Researcher: The target is an MmcQ-like protein from Frondihabitans: MEQDAALDFCTNRPAAELKHPFGFETAVFTVRGKVFAIVPLDSDQASITLKCSPPDAEELVREHDAVTPGYHMNKRHWITVELDGSLPEGLEADLIDESYRLVIATLPKAQRPVA

The starting minibinder is: QNYKKIFKEAIEKVKTTKISKEDKEQMIKALDFYAEQFDDFPGLSEGDDEYAEEAEENLLSFIDDLFKKYVR

Structure prediction before any mutation:
Amino acid sequence: MEQDAALDFCTNRPAAELKHPFGFETAVFTVRGKVFAIVPLDSDQASITLKCSPPDAEELVREHDAVTPGYHMNKRHWITVELDGSLPEGLEADLIDESYRLVIATLPKAQRPVA
Amino acid sequence: QNYKKIFKEAIEKVKTTKISKEDKEQMIKALDFYAEQFDDFPGLSEGDDEYAEEAEENLLSFIDDLFKKYVR
Repeated sequence: MEQDAALDFCTNRPAAELKHPFGFETAVFTVRGKVFAIVPLDSDQASITLKCSPPDAEELVREHDAVTPGYHMNKRHWITVELDGSLPEGLEADLIDESYRLVIATLPKAQRPVA
Repeated sequence: QNYKKIFKEAIEKVKTTKISKEDKEQMIKALDFYAEQFDDFPGLSEGDDEYAEEAEENLLSFIDDLFKKYVR
């Protein structure tokens, strides 16, 4: 998945909002004010930082060189995924979806977007 | 709590830094946004000192990078 495709995928999540709280060089995607994806735009290597369950984060970091614990983040709940083409097809999209779902689960049911 | 104290001290330090008002506002916006997003750090039921220490280290690291960006 290329950076542009990852940005489009995040943009198309229900009620997703793009923000730049850390400067224009970093795209931050929120849903109901909660971050589900962070995309640095000025890095030499495209990457995306996503929320992840602790068991899945441990497994992904162990199984894939492209997956590391989240920078500046709770390392048990966040991962950074390099978009270098090494991951199985569809895994990157699945991880974005899972991050979005985990964030939605933290919201009161009345505030959750309807797809 | 040490996390809350670290956050407040960073805000006060930004206010006294010799940079533009616009840059101060951007730094405070970034700090507020960061702290708001990671409300699950203190809320995890695992409750170990190692987790709390990690959250404080992550906040300190974020503050350092933020100051390097705007102040050097």

Modeller: Every structure and change in binding described here is predicted, not measured.

Researcher: Is the binder mutant with p.Phe33Met and p.Asp40Glu a gain or a loss for binding?

Modeller: A predicted loss, so the starting design remains the baseline. Binder Phe33, in helix 2, rests against target Pro21, Phe22, Val28 and Val35, while binder Asp40 has no steady partner. The mutant cannot be placed reliably. Methionine may fill that hydrophobic patch less well, but the edits cannot be separated.

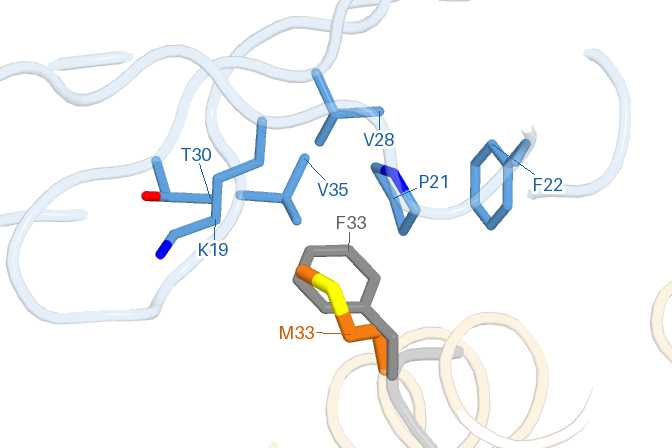
The p.Phe33Met site, old side chain gray and new orange, with target residues including Pro21, Phe22, Val28 and Val35 in blue. Dashes in these pictures mark polar contacts in a single prediction; the description keeps to bonds found in a majority of the models.

Researcher: What do p.Asp40Leu and p.Pro42Gln do to affinity?

Modeller: They raise predicted affinity greatly, and this mutant becomes the baseline. Neither helix 2 position had a steady contact before. Leu40 now nestles among target Lys34, Val35, Lys51 and Trp78, its backbone hydrogen-bonding to Trp78. Gln42 touches target Met73 and bonds to the backbone of His72 and Asn74. Either edit could be outweighing binder Phe38's lost packing with target Met73 and Trp78.

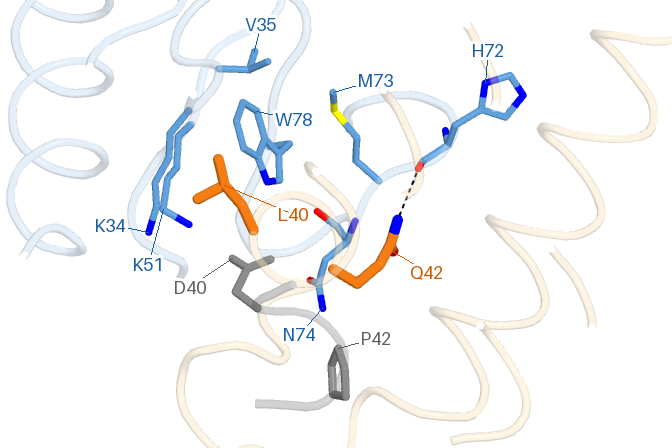
Edits p.Asp40Leu and p.Pro42Gln, with target Lys34, Val35, Lys51, His72, Met73, Asn74 and Trp78.

Researcher: Does p.Tyr51Glu improve binding over this baseline?

Modeller: No, modelled binding declines sharply. The binder's loop residue Tyr51 lies against target Asn74, Arg76 and His77. Glutamate bonds to Asn74 and still touches Arg76, but leaves His77. Farther off, binder Tyr34 loses its bond to the target His72 backbone, so the cost may not be purely local.

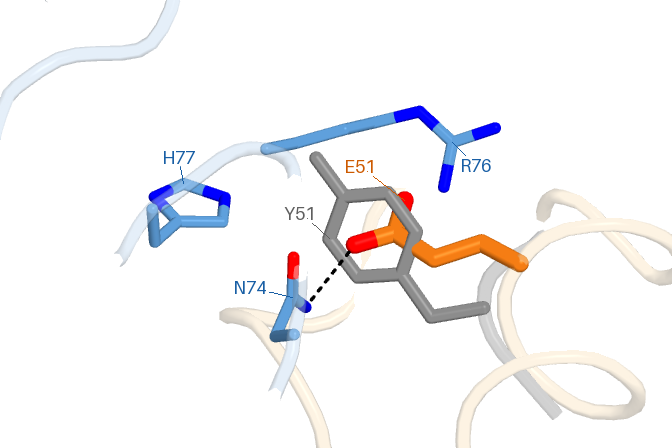
Edit p.Tyr51Glu, with target Asn74, Arg76 and His77.

Researcher: Does p.Gln37Asp leave binding unchanged?

Modeller: No, predicted binding goes down. Binder Gln37, in helix 2, hydrogen-bonds to the backbone of target Gly33 and Val35. Aspartate keeps the Val35 bond and touches target Lys34, but is probably too short to bridge both backbone sites.

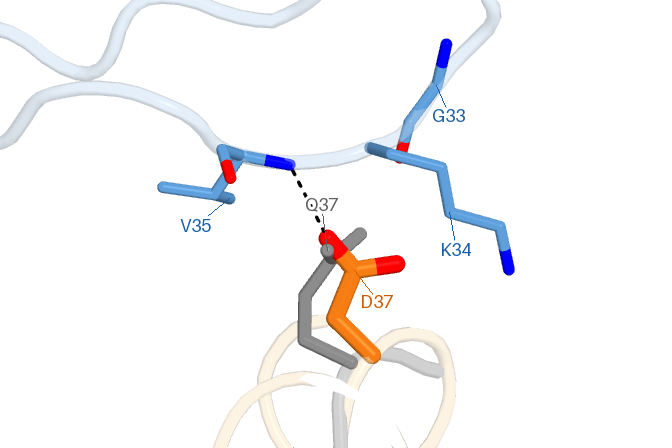
Edit p.Gln37Asp, with target Gly33, Lys34 and Val35.

Researcher: Do p.Asp39Pro and p.Tyr51Glu together make a weaker binder?

Modeller: Not weaker, just about equivalent in the prediction, and the baseline stays. Binder position 39 has no steady contact either way, and Glu51 only grazes the tyrosine's former partners. The contacts do not explain why adding proline offsets an edit so costly alone.

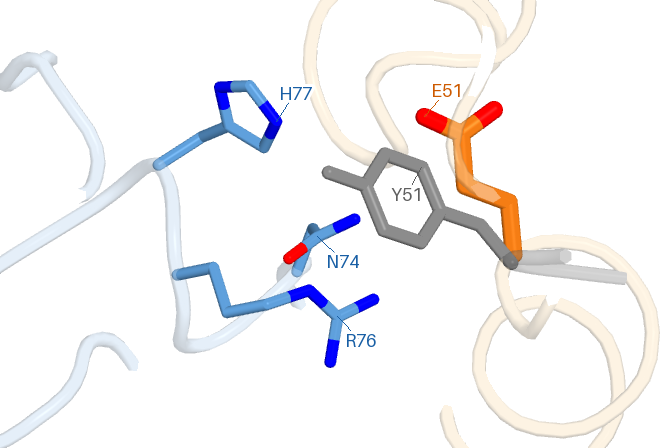
Edit p.Tyr51Glu in the double mutant, with target Asn74, Arg76 and His77.

Researcher: Is p.Gly43Asn a gain or a loss?

Modeller: A predicted gain, carried forward into the baseline. In the binder's loop, Gly43 only brushes target Asn74. Asparagine hydrogen-bonds to target Lys51 and His77 and leans on His77, apparently reaching polar partners that glycine cannot.

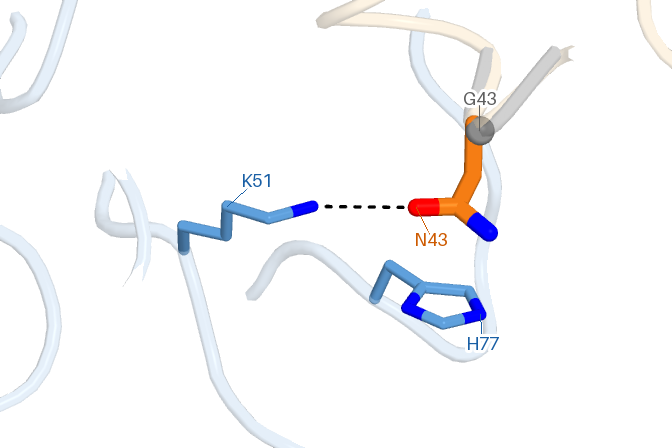
Edit p.Gly43Asn, with target Lys51 and His77.

Researcher: How do p.Tyr34Ile and p.Phe41Tyr affect affinity?

Modeller: They reduce computed affinity greatly. Binder position 34 trades a bond to the target His72 backbone for contact with target Phe22. Binder Phe41 sits against target Val35, Met73 and Trp78, whereas tyrosine meets target Lys34 instead. Its hydroxyl may suit that nonpolar site poorly, though both edits could contribute.

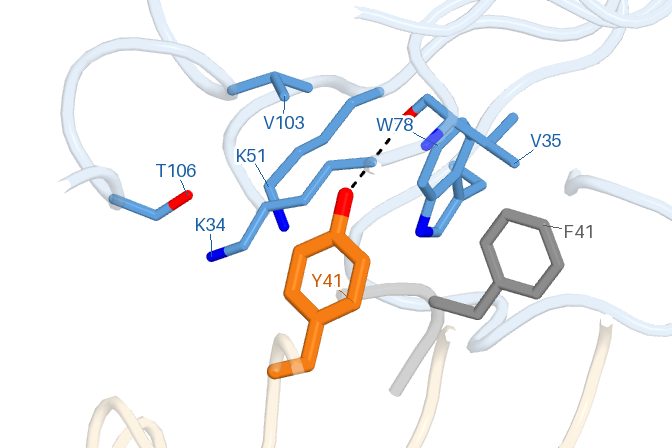
Edit p.Phe41Tyr, with the old binder laid onto the new pose, near target Lys34, Val35 and Trp78.

Researcher: Compared with the baseline, do p.Phe33Val and p.Leu40Asn improve binding?

Modeller: No, predicted binding declines steeply. The smaller Val33 keeps target Pro21 and Phe22 but loses Val28 and Val35. Asn40 replaces leucine's packing with hydrogen bonds to target Lys51 and the Val35 backbone. Both edits remove hydrophobic contact, which those bonds seemingly cannot repay.

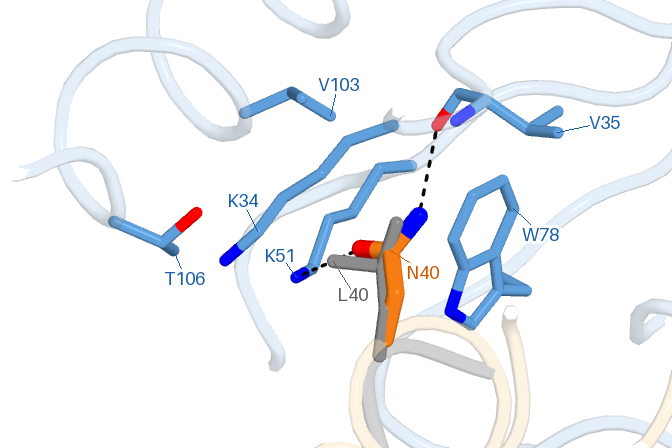
Edit p.Leu40Asn, with target Lys34, Val35, Lys51 and Trp78.

Researcher: Is binding unchanged by p.Asn58Leu and p.Asp65Thr?

Modeller: No, it is predicted to fall a long way. In binder helix 3, Asn58 bonds to target Lys75 and the Met73 backbone, and Asp65 to target Tyr71 and His72. Leucine's side chain cannot hydrogen-bond and threonine may not reach, but no dependable pose shows which matters.

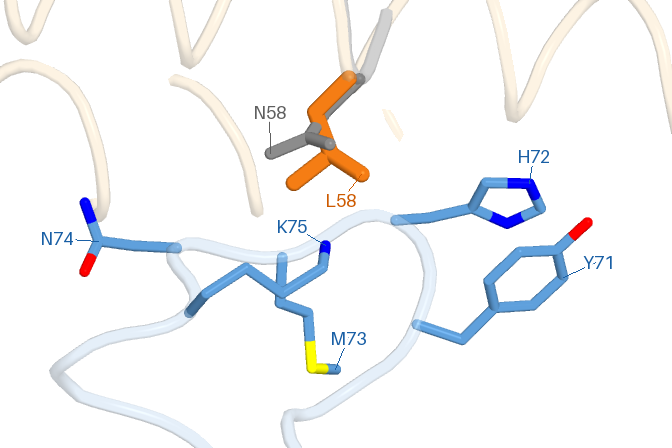
Edit p.Asn58Leu, laid onto the baseline pose, with target Tyr71 through Lys75.

Researcher: Does p.Asn43Asp make the binder weaker?

Modeller: Yes, weaker in the model. Aspartate keeps asparagine's bond to target His77 and forms a salt bridge with target Lys51. However, binder Tyr51 loses target His77, and binder Glu54 loses its bond to target Asn74. The charge may unsettle the surrounding network.

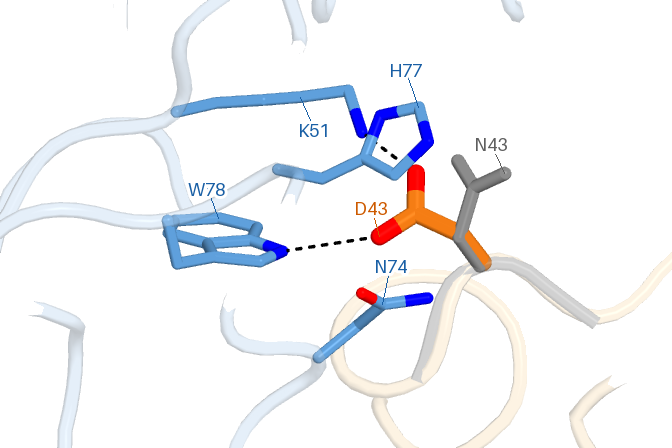
Edit p.Asn43Asp, with target Lys51, Asn74, His77 and Trp78.

Researcher: Are p.Tyr51Leu and p.Lys69Tyr together a gain or a loss?

Modeller: A large predicted loss. The edits remove binder Tyr51's hydrogen-bonding ring beside target His77 and the charge binder Lys69 pairs with target Glu25. Either could matter, and the mutant's placement is too uncertain to describe new contacts.

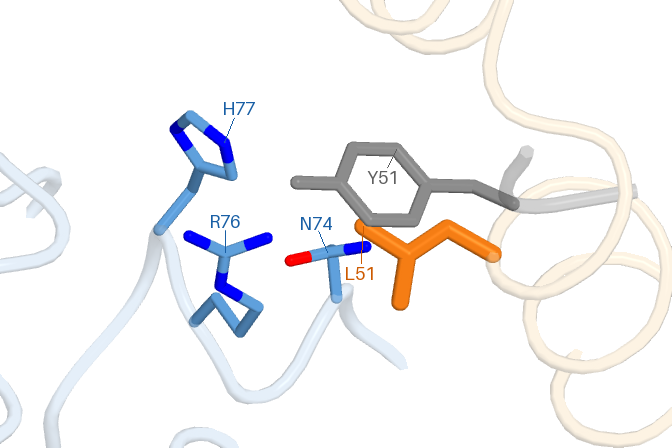
Edit p.Tyr51Leu, laid onto the baseline pose, with target Asn74, Arg76 and His77.

Researcher: What happens to affinity with p.Ala30Arg and p.Phe33Arg?

Modeller: It is expected to drop sharply. Binder Ala30 and Phe33 both touch target Phe22, and the mutant finds no convincing pose. Two long, charged side chains probably fit badly against this hydrophobic patch.

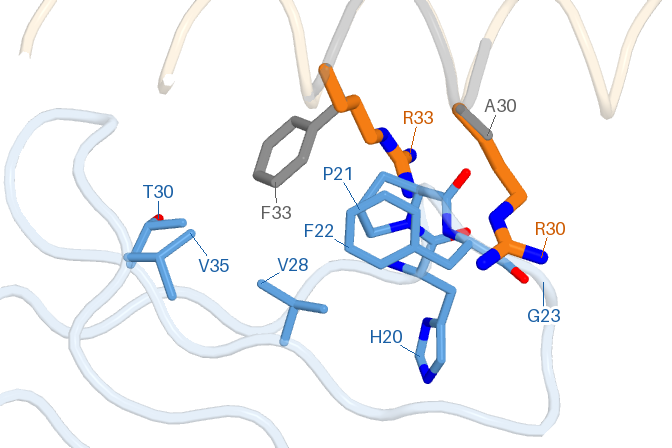
Edits p.Ala30Arg and p.Phe33Arg, laid onto the baseline pose, with target Pro21, Phe22, Val28 and Val35.

Researcher: Do p.Asn43Gly and p.Glu54Gln improve on the baseline?

Modeller: No, computed binding declines greatly. Restoring glycine removes the bonds to target Lys51 and His77. In helix 3, Gln54 keeps glutamate's bond to the target Lys75 backbone but loses target Asn74. Since Asn43 helps on its own, its removal probably explains part of the decline.

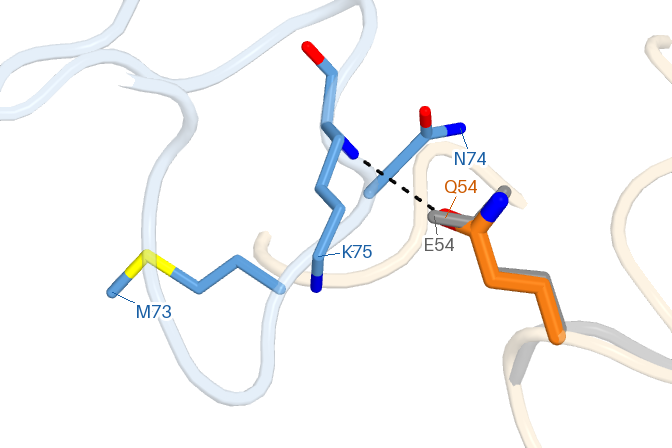
Edit p.Glu54Gln, with target Met73, Asn74 and Lys75.

Researcher: Does p.Gln42Ser leave binding as it is?

Modeller: No, modelled binding goes down. Binder Gln42 reaches target Met73 and the backbone of His72 and Asn74. Serine offers only a bond from its own backbone to Asn74, suggesting that side-chain length matters here.

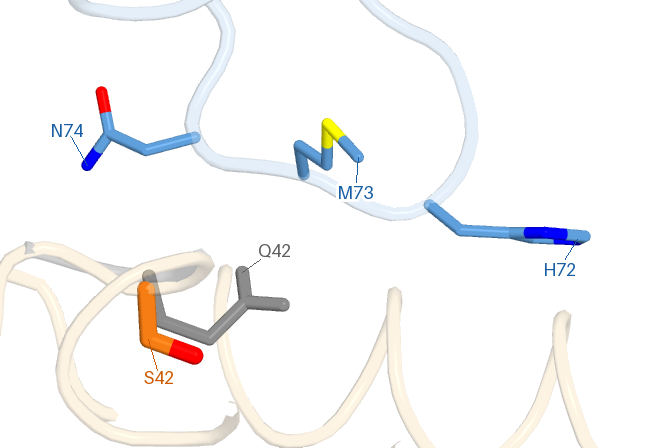
Edit p.Gln42Ser, with target His72, Met73 and Asn74.

Researcher: Is the p.Tyr34Met mutant a weaker binder?

Modeller: Yes, it is predicted to be weaker. Binder Tyr34 lies against target His72 and bonds to its backbone, whereas methionine merely skims target Phe22. Like isoleucine earlier, it lacks the ring and hydroxyl that seem to secure His72.

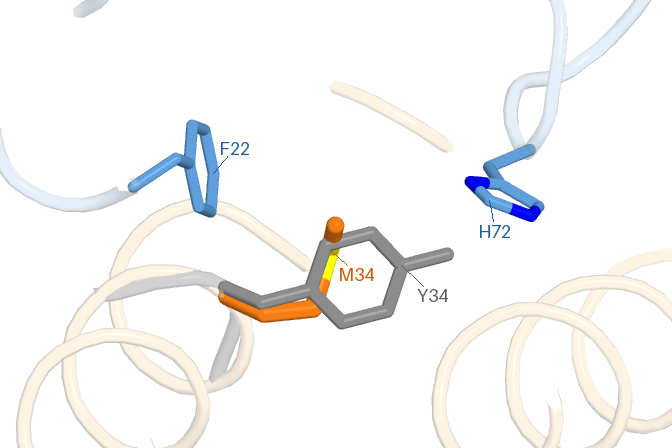
Edit p.Tyr34Met, with target Phe22 and His72.

Researcher: Does binding gain or lose from p.Gln37Tyr and p.Asp65Val?

Modeller: It loses heavily in the prediction. Binder Gln37 bonds to the target backbone at Gly33 and Val35, and binder Asp65 to target Tyr71 and His72. A bulky ring and a nonpolar valine plausibly disrupt these bonds, but there is no trustworthy pose to check.

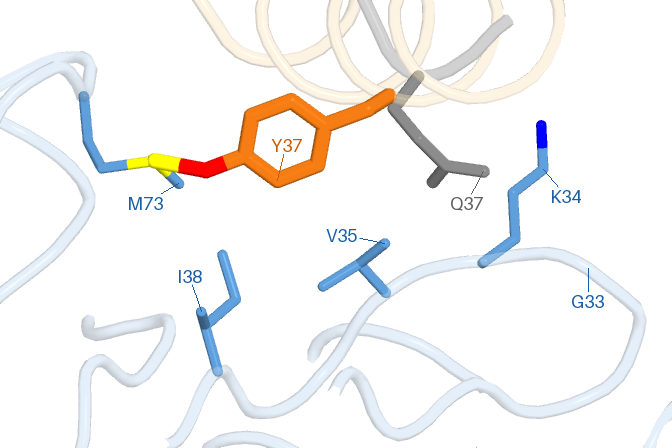
Edit p.Gln37Tyr, with target Gly33, Lys34, Val35, Ile38 and Met73.

Researcher: What do p.Gln42Glu and p.Tyr51Met do to affinity?

Modeller: They greatly reduce predicted affinity. Glu42 retains target Met73 and Asn74 but loses the His72 backbone bond, perhaps because it lacks glutamine's amide donor. Met51 keeps only target Arg76, giving up Asn74 and His77. Each edit's share is unknown.

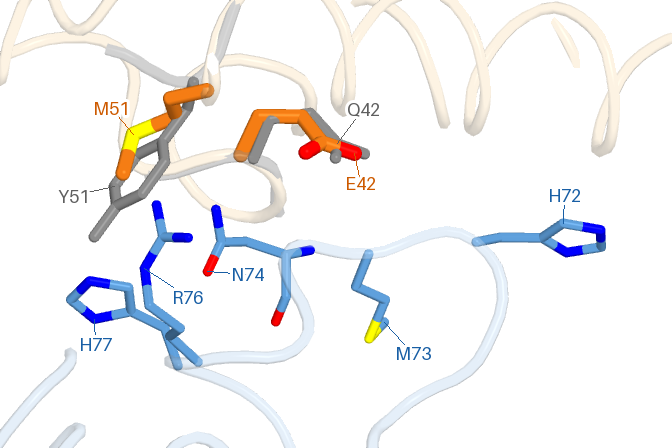
Edits p.Gln42Glu and p.Tyr51Met, with target His72, Met73, Asn74, Arg76 and His77.

Researcher: Against the baseline, is binding improved by p.Phe33Leu and p.Phe41Asp?

Modeller: No, modelled binding declines severely. Both binder phenylalanines cover hydrophobic surface around target Val35, and the mutant has no reliable placement. A charge beside target Met73 and Trp78 is probably costly, though the smaller Leu33 may also hurt.

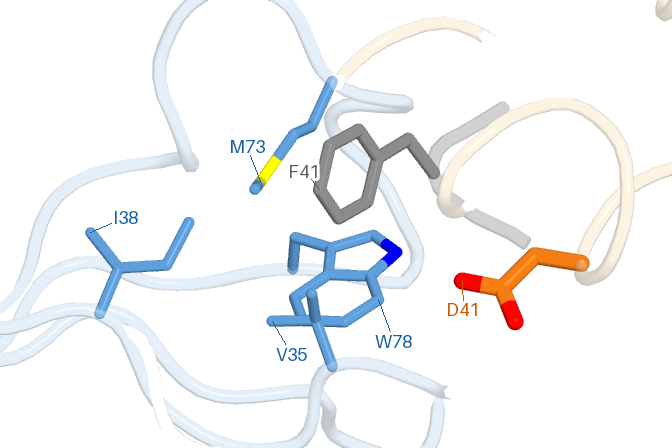
Edit p.Phe41Asp, laid onto the baseline pose, with target Val35, Ile38, Met73 and Trp78.

Researcher: Which design is best overall?

Modeller: The one carrying p.Asp40Leu, p.Pro42Gln and p.Gly43Asn, predicted to bind far better than the start: QNYKKIFKEAIEKVKTTKISKEDKEQMIKALDFYAEQFDLFQNLSEGDDEYAEEAEENLLSFIDDLFKKYVR

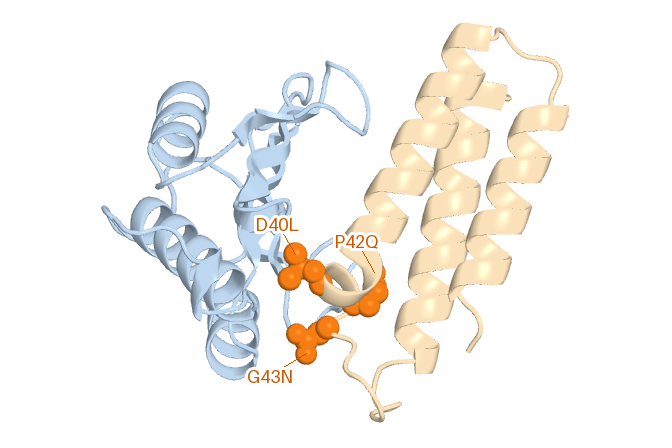
The final complex, target pale blue and binder pale orange, with side chains that differ from the start as orange spheres.

Researcher: What does this target want from a binder?

Modeller: The predictions favor hydrophobic cover at two neighbouring sites: binder Ala30 and Phe33 around target Phe22, and binder Leu40 and Phe41 around target Val35 and Trp78. They also favor neutral hydrogen-bonding side chains with enough reach: binder Tyr34, Gln37 and Gln42 for the target's backbone, and Asn43 for target Lys51 and His77. Tyrosine is the safer choice at binder position 51, although glutamate is tolerated alongside Pro39. Binder Glu54, Asn58, Asp65 and Lys69 supply polar contacts from helix 3, but the evidence for them, as for the hydrophobic positions, comes from paired edits.

The predictions disfavor making the hydrophobic anchors smaller, polar or charged, shortening the glutamines, and swapping these amides for acids, even where a salt bridge results.